Client: The target is a MarR family protein from Actinomyces massiliensis: MTTAQFTAMAALANGERTQAEVAVAIAVDPRNIGATVKQLVAVGWVQTRRHPEDARARLLSLTPEGQAWWSALQPTLRTERERFFQALTPKELSTLEDLLGRLESFHAGGSTNARDVEELDI

The starting binder is a nanobody, numbered sequentially along its chain: QVQLVESGGGLVQTGGSLRLSCAASGRTDSIYFMGWFRQAPGKEREFVSSIIWDNGAAFYANSVKGRFTISRDNAKNTVYLQMNSLKAEDTAVYYCAAITNILFTGPFPESVSYWGQGTQVTVSS

This is the structural model for those sequences.
């Protein structure tokens, strides 16, 4: 399973997080996050350290190698996002964003905070 | 579908060099990554090197950094692995790998969409 590995690296791309925070951010079963992290540590892409204020918590970050891989991948991901959406005109894409935002607001109890449906990685 | 054909394996003395080639055919426009894994007898298949097809960024297992170089020739749909300063522990069957799903990335065998049949590399003292 590489989807959990991919999304865990994405969650760490902008900075260090606890293992619990990563599990929440990528919506995976907490029982499976440990295996994912262990695999990423074993290949040298993720590193761990003790939390300075909670000895039972572990902080995760990308290693230099993991960061290099993630950074080198980004142009390819950007190209594929553009290709995925090229079937839509700019007007159609704008309409889709609006429609998704309205659905999100409705299910969140009427709040129109458009937590970036577009920022969700597909 | 994608078909991968490796070549260039053989017998070489410690400290020697070999160059592996892997030619891809079929639906090669779907390839995001190509790379190399190896499998020694009684061991699991392990990552050696990979290259991002569209920009040429290369990555290596720690055990081969500085000794192996991956490169590509997009016109021929071919990747190469230049293996220098070979050691006995480099003895393995080397498999070409292609990844056609961008979300299945990384140095793991389960990420691979297509495998070649393998080429034997033997390093003797």
């Amino acid at each position: 399973m590489t989807t959990a590995q991919f999304t865990a690296m994405a969650a760490l791309a902008n900075g260090e997080r606890t293992q619990a925070e990563v599990a929440v951010a990528i919506a995976v079963d907490p029982r499976n996050i440990g295996a994912t992290v262990k695999q990423l540590v074993a290949v040298g892409w993720v590193q761990t350290r003790r939390h300075p204020e909670d000895a039972r918590a572990r902080l995760l970050s990308l290693t230099p190698e993991g960061q290099a891989w993630w950074s080198a991948l980004q142009p390819t991901l950007r190209t594929e996002r553009e290709r995925f959406f090229q079937a839509l005109t700019p007007k159609e894409l704008s309409t889709l964003e609006d429609l998704l935002g309205r659905l999100e607001s409705f299910h969140a109890g009427g709040s129109t905070n458009a937590r970036d449906v577009e920022e969700l990685d597909i | 579908q994608v078909q991968l054909v490796e070549s260039g394996g053989g017998l070489v003395q410690t400290g020697g060099s070999l160059r592996l080639s892997c030619a891809a055919s079929g639906r090669t426009d779907s390839i995001y990554f190509m790379g190399w894994f190896r499998q020694a007898p009684g061991k699991e298949r392990e990552f050696v090197s990979s290259i991002i097809w569209d920009n040429g960024a290369a990555f290596y297992a720690n055990s081969v950094k500085g000794r192996f170089t991956i490169s590509r020739d997009n016109a021929k749909n071919t990747v190469y692995l230049q293996m220098n300063s070979l050691k006995a522990e480099d003895t393995a069957v080397y498999y070409c790998a292609a990844i056609t799903n961008i979300l299945f990335t990384g140095p793991f065998p389960e990420s691979v969409s297509y495998w070649g049949q393998g080429t034997q590399v033997t390093v003797s003292s």

Consultant: Every structure and outcome here is computed, with each effect taken from a comparison of predicted interfaces rather than from measurement.

Client: The first step is Phe108Tyr in the binder's CDR3, where the phenylalanine lies against the target's Gln5, Gln39 and Val43. How would you characterise its impact on the bound state?

Consultant: The bound state is predicted to be destabilised. No reliable pose emerges, but the added hydroxyl may be hard to accommodate beside the target's nonpolar Val43. The starting design remains the incumbent.

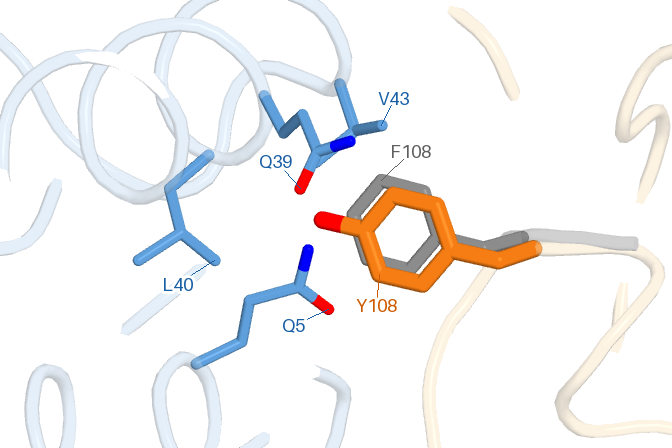
Phe108Tyr near the target's Gln5, Gln39, Leu40 and Val43, with the old side chain gray, the new one orange and target residues blue. Throughout, dashed lines are the polar contacts of just the one model drawn; the text follows the consensus of the predictions, so the two can differ.

Client: Rate Asn55Ser/Phe59Gly/Leu103Ile. In CDR2, Asn55 hydrogen-bonds to the target's Ala72 backbone and Phe59 covers its Ala68, Trp69 and Ala72; in CDR3, Leu103 meets its Phe6.

Consultant: Harmful to predicted binding, most likely, and the pose is uncertain. Glycine removes a broad aromatic surface and serine may be too short for the hydrogen bond, but their effects cannot be separated from isoleucine's.

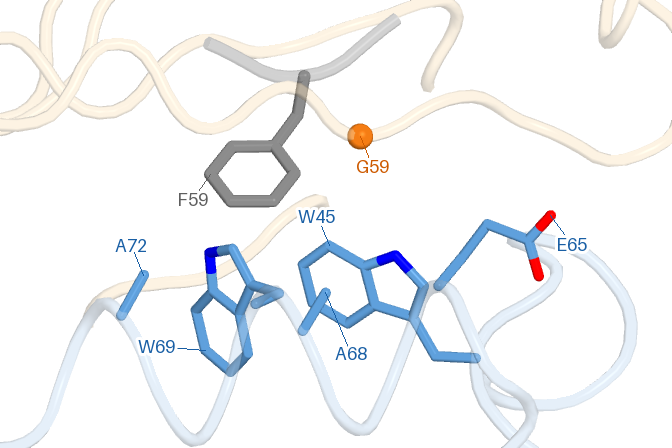
Phe59Gly with the target's Trp45, Glu65, Ala68, Trp69 and Ala72.

Client: Is Tyr32Phe/Ala57Phe/Leu103Ser an improvement over the incumbent? CDR1's Tyr32 contacts the target's Thr76 and hydrogen-bonds to its Glu80, CDR2's Ala57 grazes its Ala72, and Leu103 meets its Phe6.

Consultant: Yes, a predicted improvement, and the new incumbent. Phe32 keeps both neighbours without the hydrogen bond, while Ser103 makes only light contact. Phe57 spreads over the target's Ala68, Trp69 and Ala72, taking over Ala68 from the binder's Phe59, which now reaches the target's Trp45. The extra nonpolar coverage could help, though this step credits no single mutation.

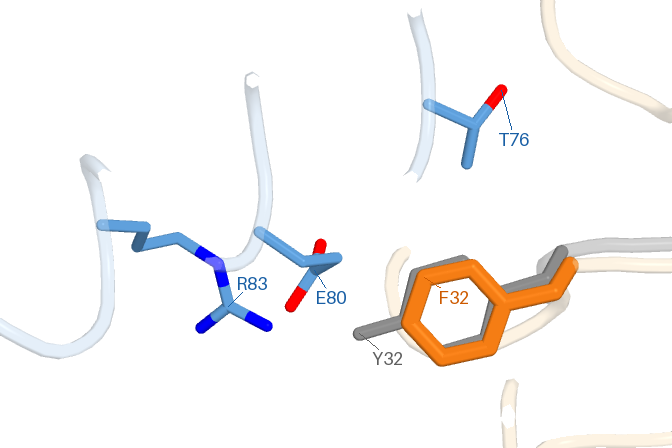
Tyr32Phe with the target's Thr76, Glu80 and Arg83.

Client: CDR3's Ile102 rests on the target's Thr76 and Leu77. What does Ile102Val do to the bound state?

Consultant: It is predicted to destabilise it. Valine contacts the target's Glu80 instead. One carbon shorter, it probably fills the space by Leu77 less well, so isoleucine stays.

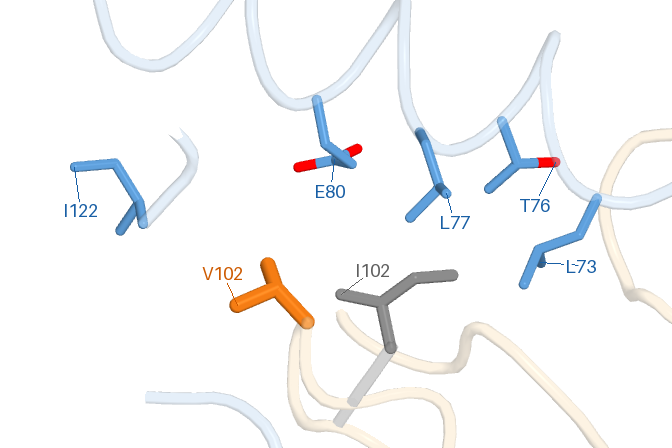
Ile102Val with the target's Leu73, Thr76, Leu77 and Glu80.

Client: Rate Phe32Glu, replacing the ring that lies along the target's Thr76 and Glu80.

Consultant: Probably harmful to modelled binding. There is no dependable pose to inspect, but losing the ring and placing a negative charge near the target's Glu80 could both be costly.

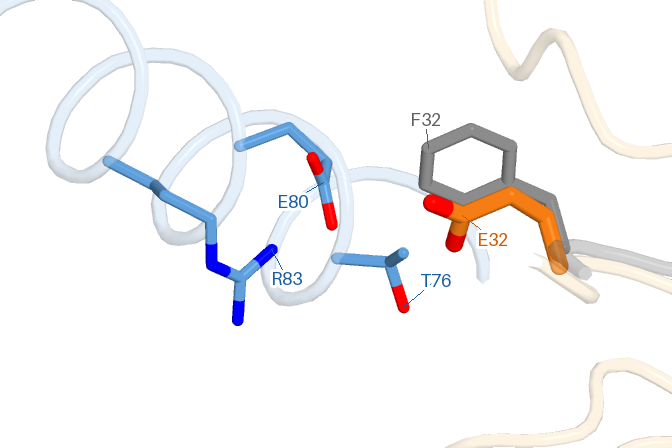
Phe32Glu with the target's Thr76, Glu80 and Arg83.

Client: Does Phe57Leu/Ile102Leu/Phe108Ser improve on the incumbent? On the target, Phe57 covers Ala68, Trp69 and Ala72, Ile102 meets Thr76 and Leu77, and Phe108 meets Gln5, Gln39 and Val43.

Consultant: No, it is predicted to be a long way backward, with no trustworthy pose. Removing two rings while reshaping position 102 plausibly disrupts packing across the interface, though each mutation's share is unknown.

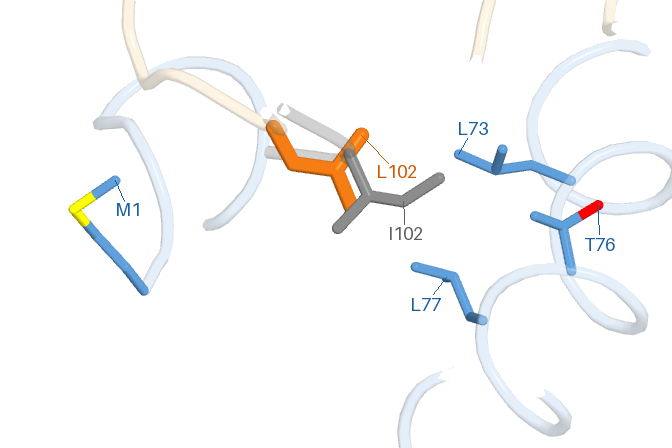
Ile102Leu, laid onto the earlier design's pose, with the target's Met1, Leu73, Thr76 and Leu77.

Client: Ser103 only brushes the target's Thr2, Thr3 and Phe6. How does Ser103Asp affect the bound state?

Consultant: It is essentially unaltered in the prediction. Aspartate settles against the target's Thr2, perhaps exposed enough for its charge to stay hydrated. The incumbent keeps serine.

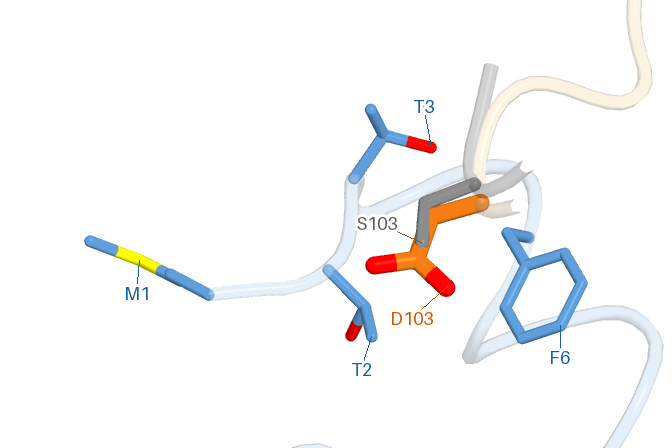
Ser103Asp with the target's Met1, Thr2, Thr3 and Phe6.

Client: Rate Thr105Phe in CDR3, where threonine now touches the target's Gln5.

Consultant: Neutral for predicted binding, most likely, so threonine stays. The ring reaches the target's Phe6, Trp45, Trp69, Trp70 and Leu73 while leaving Gln5. These contacts do not explain the lack of gain; fitting so bulky a group may carry an offsetting cost.

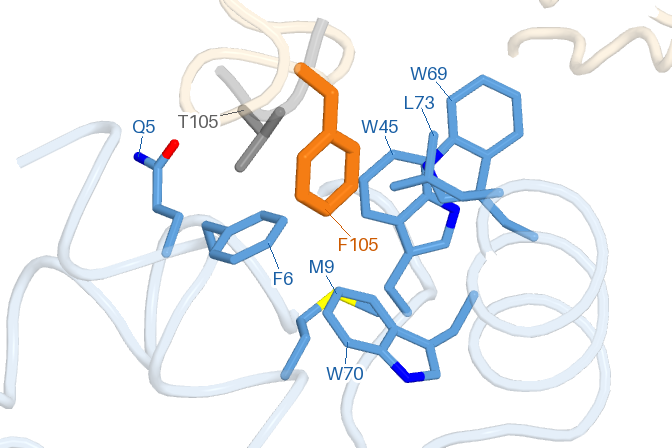
Thr105Phe amid the target's Gln5, Phe6, Met9, Trp45, Trp69, Trp70 and Leu73.

Client: Next door, Gly106 has no consistent contact with the target. Is Gly106Pro an improvement?

Consultant: Yes, a large predicted improvement, which becomes the incumbent. Proline lies against the target's Trp69, while the binder's Ser103 gains the target's Thr3 and its Phe108 gains Leu40. Proline restricts a backbone that glycine leaves flexible, so it may hold CDR3 in a fitting shape as well as supplying nonpolar surface.

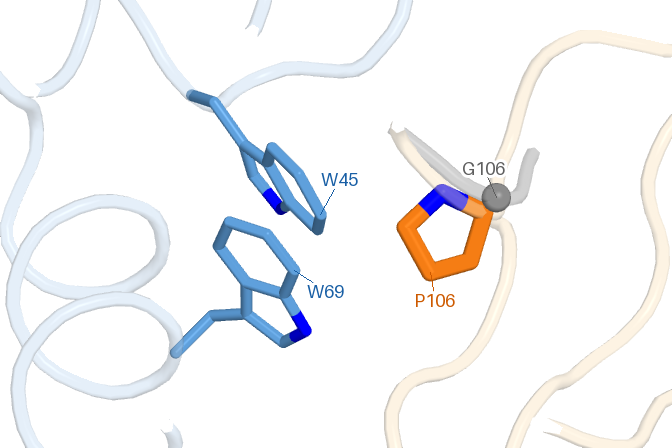
Gly106Pro with the target's Trp45 and Trp69.

Client: Ser103 now contacts the target's Thr3 and Phe6. How would you characterise the bound state with Ser103Thr?

Consultant: Much the same, as modelled. Threonine keeps Phe6 but not Thr3, and the binder's Ile102 and Glu110 pick up the target's Glu80 and Thr2, respectively. This position seems indifferent among the small polar residues tried, and serine remains.

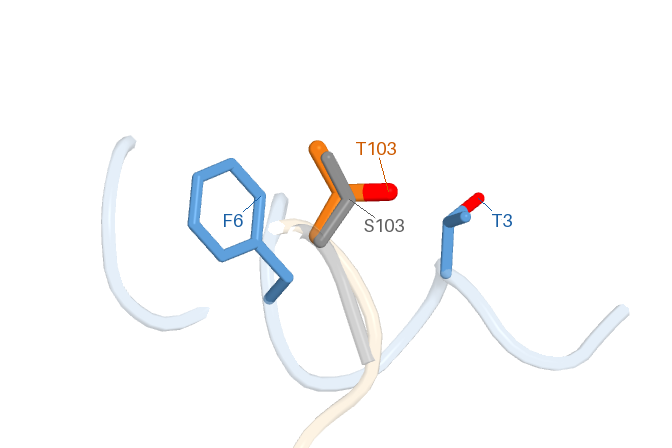
Ser103Thr with the target's Thr3 and Phe6.

Client: Rate Phe57Ala, at the ring covering the target's Ala68, Trp69 and Ala72.

Consultant: Harmful, according to the prediction. Alanine only skims Ala72, and the binder's Phe59 regains the target's Ala68 without making up the loss. This reversal isolates Phe57's contribution, probably because the target's small alanines leave room for a broad ring against the helix. Phe57 stays.

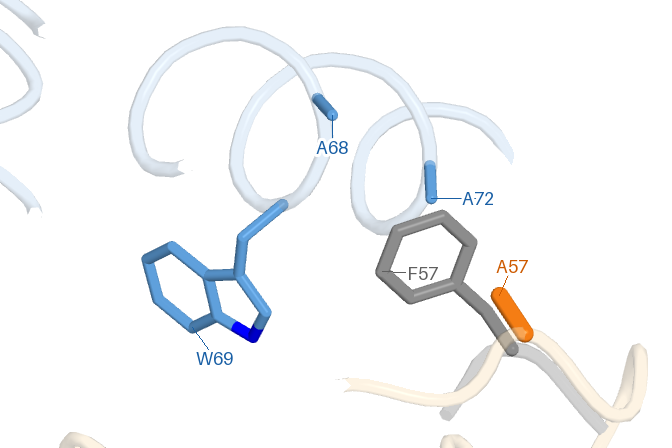
Phe57Ala with the target's Ala68, Trp69 and Ala72.

Client: CDR3's Ser111 makes glancing contact with the target's Met1. Does Ser111Glu beat the incumbent?

Consultant: No, predicted binding is far worse. Glutamate merely brushes the target's Gln5; the binder's Ser103 loses the target's Thr3, and its Ile52 gains Trp69. Such small shifts do not explain the drop, though a longer, charged side chain beside the binder's own Glu110 might disturb the loop.

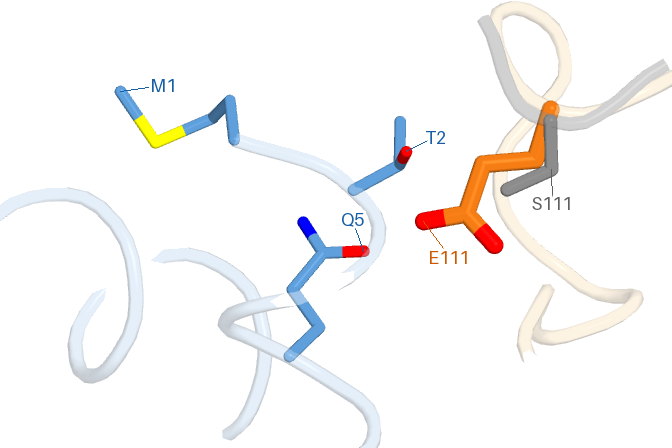
Ser111Glu with the target's Met1, Thr2 and Gln5.

Client: Pro106 sits against the target's Trp69. What is the impact of Pro106Leu on the bound state?

Consultant: It is predicted to be strongly destabilised. Leucine hardly reaches the target's Trp45 and Trp69, and the binder's Ser103, Thr105 and Phe108 lose the target's Thr3, Gln5 and Leu40, respectively. Since leucine is also nonpolar, proline's advantage probably lies in its compact ring and backbone constraint. Proline is retained.

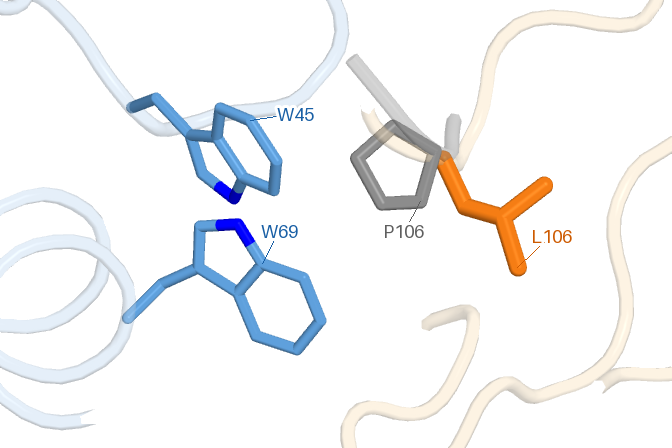
Pro106Leu with the target's Trp45 and Trp69.

Client: Rate Thr105Leu. In the incumbent, threonine contacts the target's Gln5 and Trp45 and hydrogen-bonds to its Phe6 backbone.

Consultant: Most likely beneficial to predicted binding, and it is carried forward. Leucine gives up the hydrogen bond but nestles among the target's Gln5, Phe6, Trp45 and Trp69, while the binder's Ile52 gains Trp69. A medium aliphatic side chain seems to suit this aromatic hollow. Phenylalanine brought no gain, but it was tried before Pro106 arrived, so size may not be the only difference.

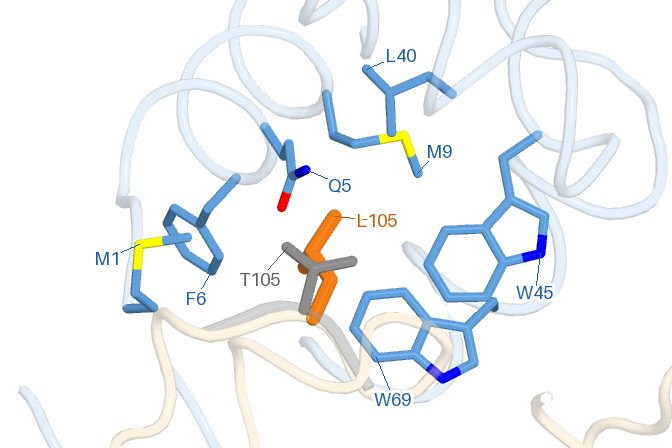
Thr105Leu amid the target's Gln5, Phe6, Met9, Leu40, Trp45 and Trp69.

Client: CDR1's Phe33 leans on the target's Trp69 and Leu73. Is Phe33Ser an improvement?

Consultant: No, a major predicted setback. Serine holds no lasting contact, and the binder's Ile52, Asp54 and Phe104 lose packing against the target's Trp69, Thr76 and Met1, respectively. The ring probably both covers a hydrophobic patch and supports the surrounding loops, so it stays.

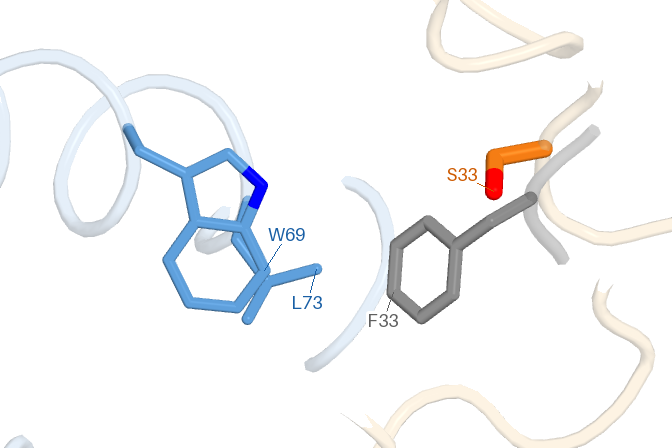
Phe33Ser with the target's Trp69 and Leu73.

Client: Phe108 now meets the target's Gln5, Gln39, Leu40 and Val43. How does the bound state respond to Phe108Trp?

Consultant: It is predicted to be about as stable. Tryptophan keeps those neighbours and adds the target's Trp45, while the binder's Phe59 gains the target's Val43 and Trp69. A larger ring apparently fits without benefit, suggesting that tyrosine's earlier trouble was its hydroxyl rather than bulk. Phenylalanine remains.

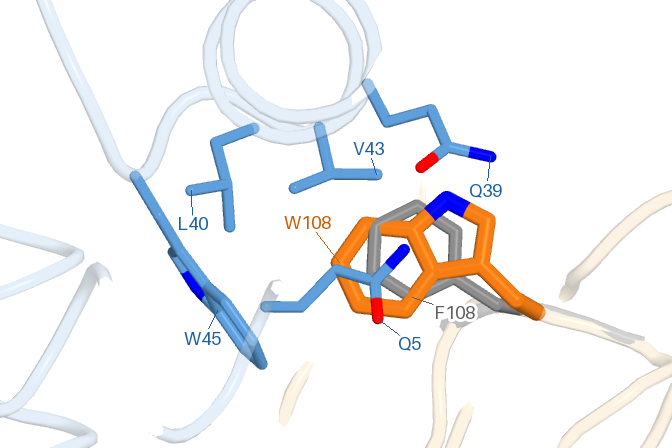
Phe108Trp with the target's Gln5, Gln39, Leu40, Val43 and Trp45.

Client: Rate Asp54His in CDR2, where aspartate touches and hydrogen-bonds to the target's Thr76.

Consultant: Likely neutral for modelled binding. Histidine only grazes Thr76, while the binder's Glu110 gains a hydrogen bond to the target's Gln39. Either that compensates or the original bond contributes little. The incumbent stands.

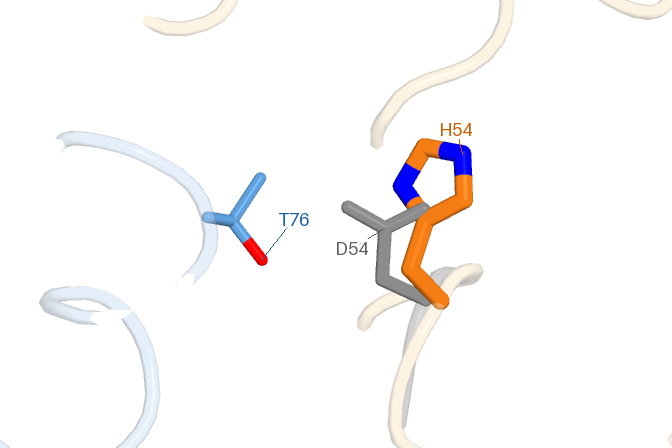
Asp54His with the target's Thr76.

Client: Which design is best overall?

Consultant: The one carrying Tyr32Phe/Ala57Phe/Leu103Ser/Thr105Leu/Gly106Pro, which has a confidently modelled interface and is predicted to bind far better than the start: QVQLVESGGGLVQTGGSLRLSCAASGRTDSIFFMGWFRQAPGKEREFVSSIIWDNGFAFYANSVKGRFTISRDNAKNTVYLQMNSLKAEDTAVYYCAAITNISFLPPFPESVSYWGQGTQVTVSS

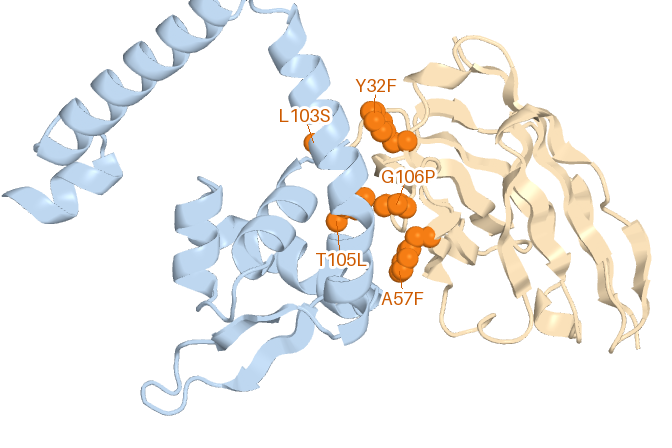
The final complex, with the target pale blue, the binder pale orange and side chains that differ from the start as orange spheres.

Client: What does this target want from a binder?

Consultant: The predictions favour well-fitted nonpolar coverage around its Trp69. That means binder phenylalanines at 33 and 57 against the helix bearing the target's Ala68, Trp69, Ala72 and Leu73, with isoleucine at 102 and an uncharged ring at 32 farther along. In CDR3 they favour leucine at 105 among the target's aromatics, proline at 106, and phenylalanine or tryptophan at 108 beside the target's Leu40 and Val43.

Binder position 103 accepts several small polar residues, and 54 tolerates histidine. The binder's Asn55 keeps its hydrogen bond to the target's Ala72 backbone, and its Lys65 a salt bridge to the target's Glu65, though neither is tested alone.

The predictions disfavour stripping the rings from 33 or 57, valine at 102, glycine or leucine at 106, tyrosine at 108, and glutamate at 32 or 111. Extra contacts alone do not ensure better predicted binding; side chains that fit the surface and support the loop's shape appear to matter more.